A binder at this site has to cover exposed leucine, methionine and proline side chains while supplying hydrogen bonds to the loop and strand backbone around them, with charged residues close by. The target is a Methylobacterium (S)-ureidoglycine aminohydrolase cupin domain-containing protein, and the binder is an 83-residue minibinder. All structures and binding effects here are inferred by computation, not observed.

Target sequence: MGIVKQLITTSGPLLAYMSAVPLLRMVPFWQRPAPPLLDGPVQRTVDFPAVQPPAEPYAWPRAQVLSGNPVQTATYIYTSPDSLFAAGIWTCEVGKFRIDFGRAEFIQILEGVVIVTDAEGASRTYRAGDAFVTPKGFSGTWDVIEPIKKHFTWYGSGE

Starting binder sequence: SNGEESEGVFIVPPDITVNQLAEEFSKLLGVEVEIDRIEYDPQRGVTSAILRYEAKDGKVYVVNLLIYKDGDETVLRVKERRE

The two are predicted to dock like this:
């Protein structure tokens, strides 16, 4: 266990104060490995599990919420090594919120009901068994009527 | 200066959550720290998150968190930049 050396002095406001948080023990970053990389290229299929792995729920950003308390989870089942392709599981509780898509996204609804309204005011209702695409640049609202579970995939570098 | 990024690494309790961290950071900063995203990658066992706050000087900061196991310890990497 090495003794801590100083972090880089160009700290933002949060980092400047973090040594005062009792919950955290600062350590020299050069003495710790980077996060685990993906185990080398997988040469076989990657299963979507029947049960979503545990994921920490969190609220939709408050400024974007129009009604309810849409609490969500996200699990990324696969992300390509170049980070341009990903596939995963998303859940969302009842609520209505503004949402923008920076990448085209294919969506398969597994559970629940959502009303999707685009920037021109046109609405579609999607429910379990339905699939759709939100094109890159989609802007509108999602109104989750019954708690959603979806499989999703997207491609692109984002905005 | 814009675009400049700070980084820190910490050992944290093994069951730490991003919601707990955001609450602690809010107390520390005296402003609300909002969670933009939490993502879990079960193949790597890595949680990543994006937080955001407006500091008392009016500037907005983006914080990237990574939480993962290193042996018996739980490691938090924090990167912070001005938006």

Each variant is made from, and compared with, the parent sequence, meaning the best binder so far.

The first variant combines S6E with I38R and comes out far behind in the prediction. In the parent sequence, binder Ser6 in the first strand hydrogen-bonds to the backbone of target Thr10, while binder Ile38 in the second strand rests against target Glu56 and Tyr58. The variant cannot be placed reliably, and the effects of its two new charges cannot be separated.

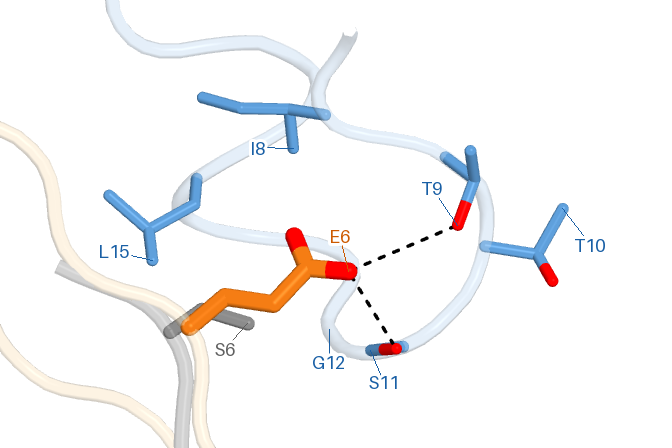
S6E near target Thr10, Ser11 and Gly12, with the old side chain gray, the new one orange and target residues blue. Here and below, any dashes link polar atoms that lie close in one sampled model; the text follows the consensus of the predictions, so the two can differ.

R44D is predicted to be severely damaging. Arg44, in a binder loop, hydrogen-bonds to the backbone of target Pro36 and lies along Leu37 and Leu38. No dependable complex emerges with aspartate, which probably lacks both the reach and the hydrogen-bond donors for that role.

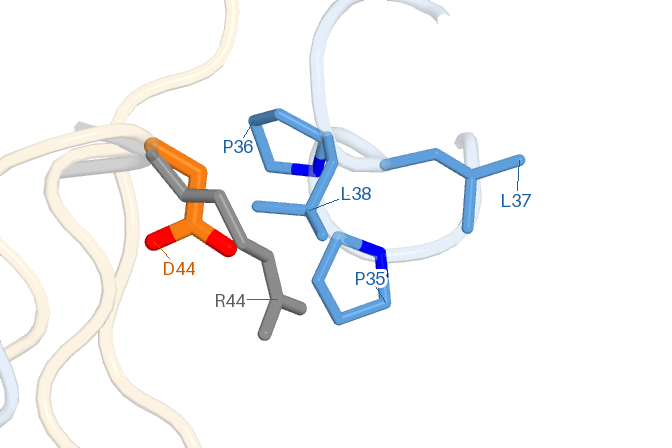
R44D, overlaid on the parent pose, beside target Pro36, Leu37 and Leu38.

V9L is predicted to be tolerated, with no real gain, so valine stays. Either residue in the binder's first strand pairs its backbone with target Val27 and touches Val27 and Arg32. The contact with target Phe29 disappears, as do salt bridges from binder Asp70 and Glu73 to target Arg32. The preserved backbone pairing may matter more than these losses.

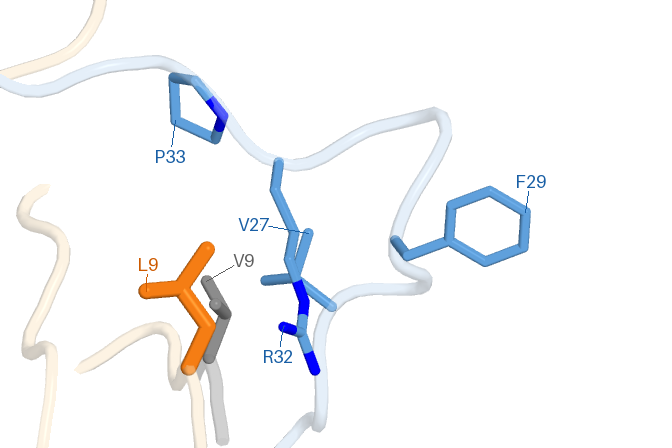
V9L beside target Val27, Phe29 and Arg32.

I38A is expected to reduce affinity sharply. Besides its side-chain packing, binder Ile38 makes a backbone hydrogen bond to target Tyr58. Alanine could in principle keep that bond, yet no convincing binding mode remains, suggesting that the side chain matters for covering the target or supporting the binder's own strand.

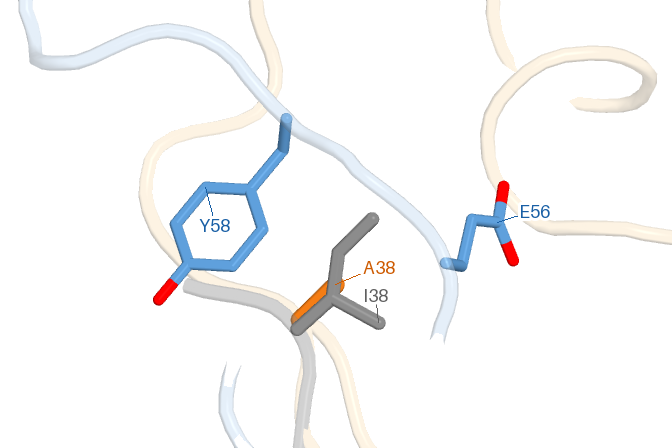
I38A next to target Glu56 and Tyr58.

With D70R, the design is far inferior by the score. Asp70, in the binder's fourth strand, forms a salt bridge with target Arg32 and touches Pro33. Arginine would bring like charges together, although without a trustworthy structure that repulsion is only an inference.

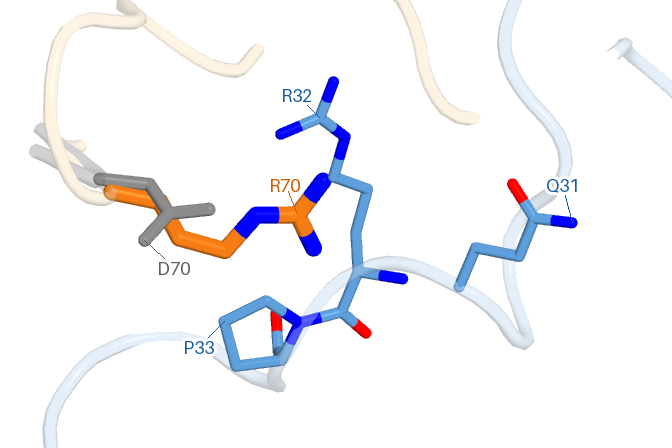
D70R, overlaid on the parent pose, near target Gln31, Arg32 and Pro33.

The prediction puts V18N far behind. Binder Val18, in the helix, hydrogen-bonds to target Glu56 through its backbone, which asparagine also has. The contacts therefore do not explain the result, and the variant's placement is uncertain.

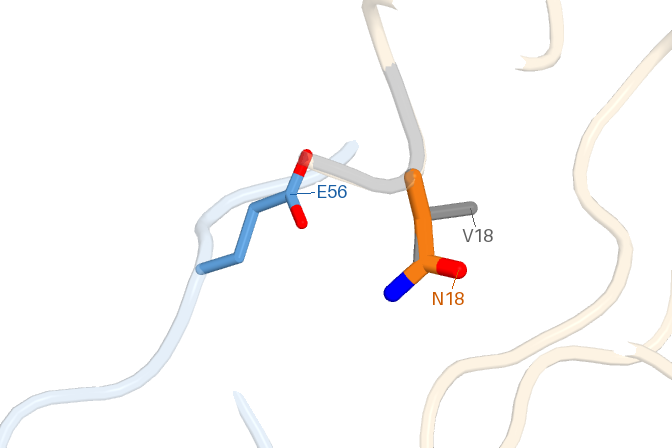
V18N, overlaid on the parent pose, beside target Glu56.

I38W is predicted to be highly damaging. It puts a large, rigid ring where the binder's isoleucine fits against target Glu56 and Tyr58, and no clear arrangement results. Since alanine also fares badly, the position seems to need a particular size and shape of nonpolar side chain.

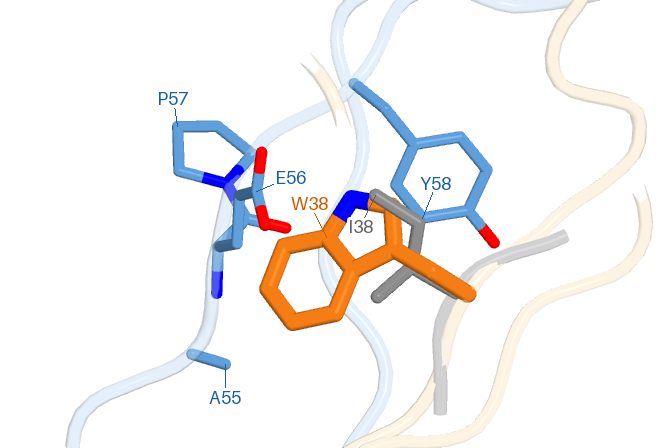
I38W, overlaid on the parent pose, with target Glu56, Pro57 and Tyr58.

Together, I38R and L66K are expected to reduce affinity greatly. Binder Leu66, in the fourth strand, lies against target Pro35, so both edits replace nonpolar packing with a flexible, positively charged side chain. Either could be why the model finds no settled complex.

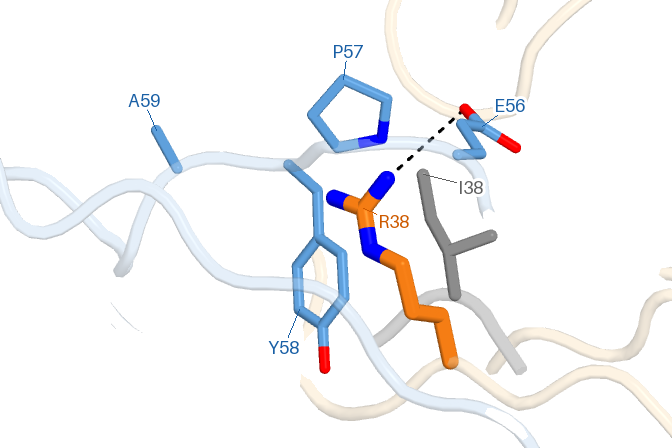
I38R among target Glu56, Pro57, Tyr58 and Ala59.

The pair I38V and D70P is much inferior by the score. Valine trims one carbon from the binder side chain facing target Tyr58. Proline removes the charge facing target Arg32, along with a backbone NH that a strand often needs. No reliable structure results, and whether valine alone would be tolerated remains open.

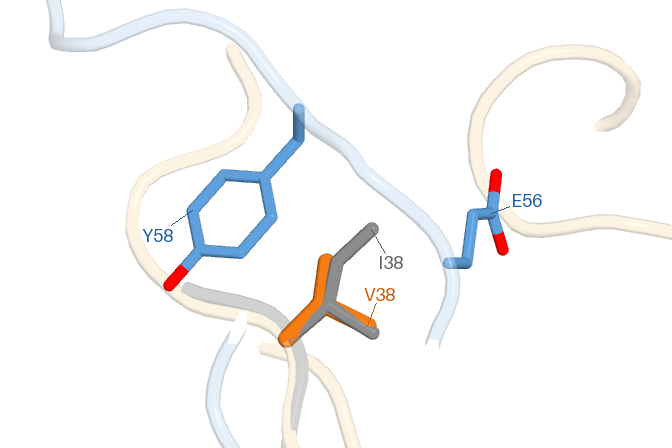
I38V, overlaid on the parent pose, next to target Glu56 and Tyr58.

Combining I38Q with Y40R leaves the design far behind in the prediction. Binder Tyr40 pairs its backbone with target Ala74 and Tyr76, joining the binder's second strand to a target strand. Changing two residues on the same face might unsettle this pairing or the neighbouring packing, but the geometry is unresolved and neither edit is isolated.

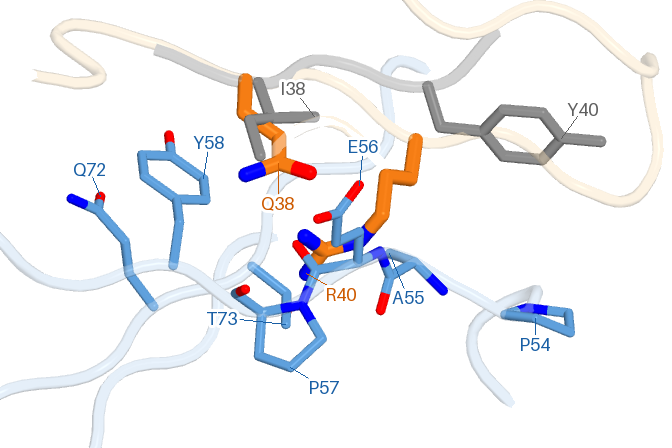
Y40R and I38Q, overlaid on the parent pose, near target Glu56, Tyr58, Gln72 and Thr73.

A large reduction in affinity is expected from Q43Y. Gln43, in a binder loop, only grazes target Leu38, Val46 and Ile77. Such light contacts do not explain why the variant lacks a credible fit, though there may be too little room for a ring.

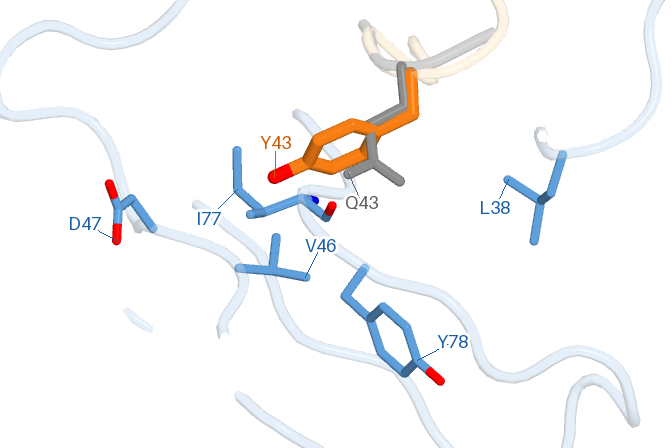
Q43Y, overlaid on the parent pose, near target Leu38, Val46, Ile77 and Tyr78.

N19S is plainly inferior by the score. From the binder helix, Asn19 hydrogen-bonds to target Glu56 through both backbone and side chain, packs against it, and reaches the backbone of Pro57. Serine keeps the bonds to Glu56 but loses the packing and the Pro57 bond, presumably because it is shorter. Binder Ile38 also loses its backbone bond to target Tyr58.

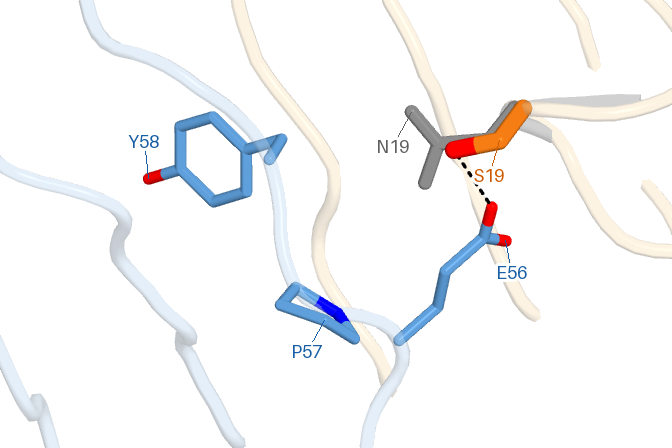
N19S beside target Glu56, Pro57 and Tyr58.

At the same position, N19Q is predicted to be very damaging. Glutamine carries the same amide one carbon farther out, and the binder can no longer be positioned with confidence. Taken with serine, this suggests that asparagine has the length needed to bridge target Glu56 and Pro57.

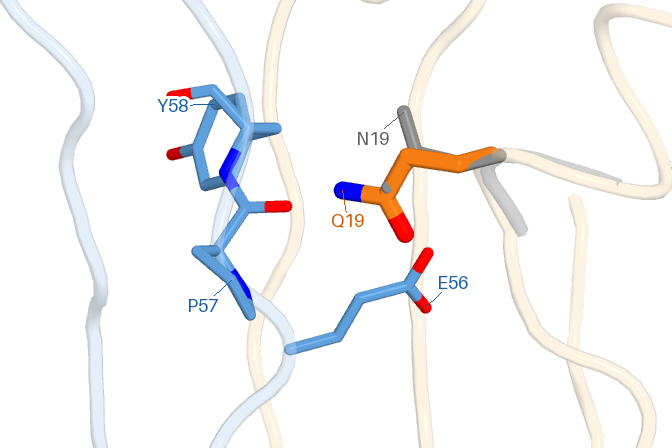
N19Q, overlaid on the parent pose, beside target Glu56, Pro57 and Tyr58.

Y53F is predicted to be advantageous, and this variant becomes the parent sequence. In the binder's third strand, phenylalanine keeps tyrosine's packing against target Pro13 and Leu14 but gives up the hydrogen bond to the Leu14 backbone. Perhaps that bond does not repay the cost of stripping water from the hydroxyl. Elsewhere, binder Val75 gains contact with target Pro33, while binder Val9, Leu66 and Asp70 lose their respective links to target Phe29, Pro35 and Arg32, so the cause may not be purely local.

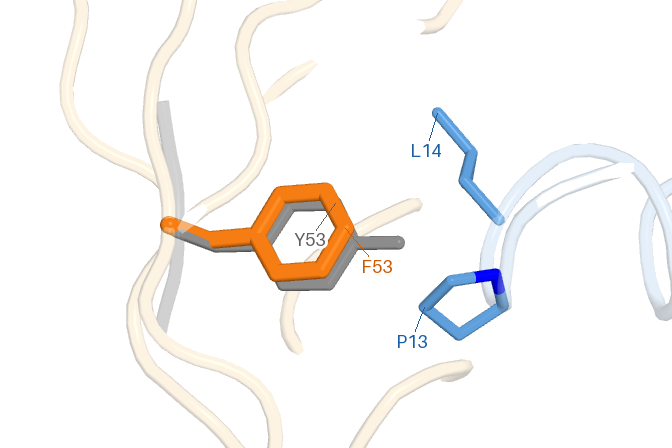
Y53F against target Pro13 and Leu14.

Adding P42V and Y68W is expected to enhance affinity, and both edits are carried forward. In the binder loop, Val42 keeps proline's contact with target Pro53, loses that with Thr75, and gains a backbone hydrogen bond with Tyr76, plausibly because valine has the NH that proline lacks. Neighbouring binder Gln43 now meets target Tyr78 and bonds to the backbone of Thr79.

In the binder's fourth strand, Trp68 trades tyrosine's hydrogen bond to the backbone of target Pro33 for packing across the whole stretch from Pro33 to Pro36, a proline-rich surface suited to a broad ring. Binder Leu66 regains target Pro35, while binder Arg77 loses its bond to Pro33. Either edit, or both, could account for the gain.

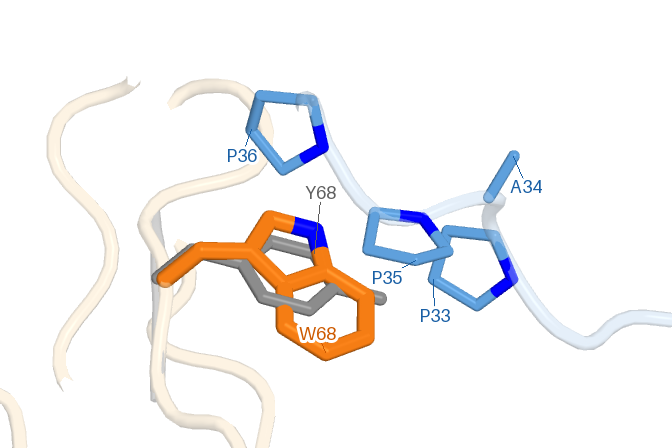
Y68W along target Pro33, Ala34, Pro35 and Pro36.

L29I with R37I comes out level in the prediction, and neither edit is kept. Leu29, in the binder helix, touches target Pro13 and Leu14, whereas isoleucine reaches only Leu14. Binder position 37, in the second strand, merely brushes target Tyr58 with either side chain, so the added hydrophobic surface apparently finds little to cover.

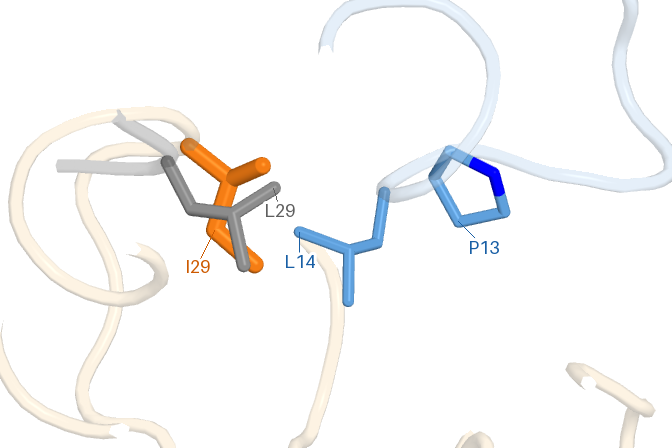
L29I beside target Pro13 and Leu14.

The best design overall carries Y53F, P42V and Y68W. It comes out far ahead of the start in the prediction, with a confidently modelled interface.

Final binder sequence: SNGEESEGVFIVPPDITVNQLAEEFSKLLGVEVEIDRIEYDVQRGVTSAILRFEAKDGKVYVVNLLIWKDGDETVLRVKERRE

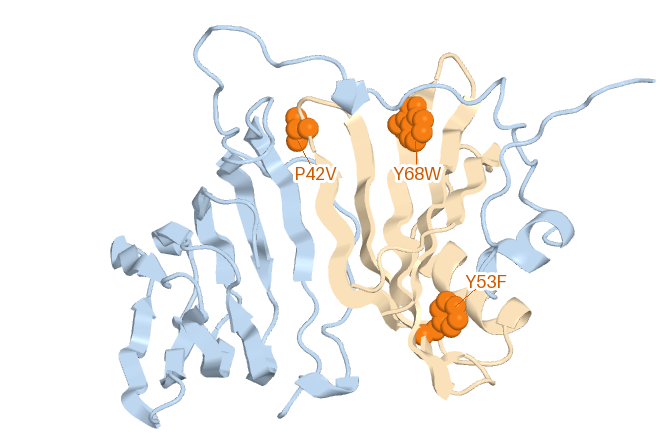
The final complex, with the target pale blue, the binder pale orange and the side chains from P42V, Y53F and Y68W as orange spheres.

The predictions favor a binder that pairs with the target's backbone and covers the nonpolar patches nearby. Binder Val9 and Ile11 pair with target Val27 and Arg25, with leucine also tolerated at position 9, while binder Tyr40 and Val42 pair with the target strand from Ala74 to Tyr76. Hydrophobic binder residues, including Phe10, Phe25, Leu28 and Phe53, cover the patch around target Pro13, Leu14, Leu15 and Met18, and phenylalanine is preferred to tyrosine at position 53. Tryptophan at binder position 68, over the target's prolines, is favored in combination with valine at 42. Facing target Glu56 to Tyr58, fit appears exacting, with asparagine preferred at binder position 19 and isoleucine at 38.

The predictions argue against much smaller or larger side chains at binder position 38, shorter or longer ones at 19, charge reversal at Arg44 or Asp70, asparagine at 18 and tyrosine at 43. They do not require every polar contact to survive: the best design gives up several hydrogen bonds and salt bridges while keeping its strand pairing and broad nonpolar coverage.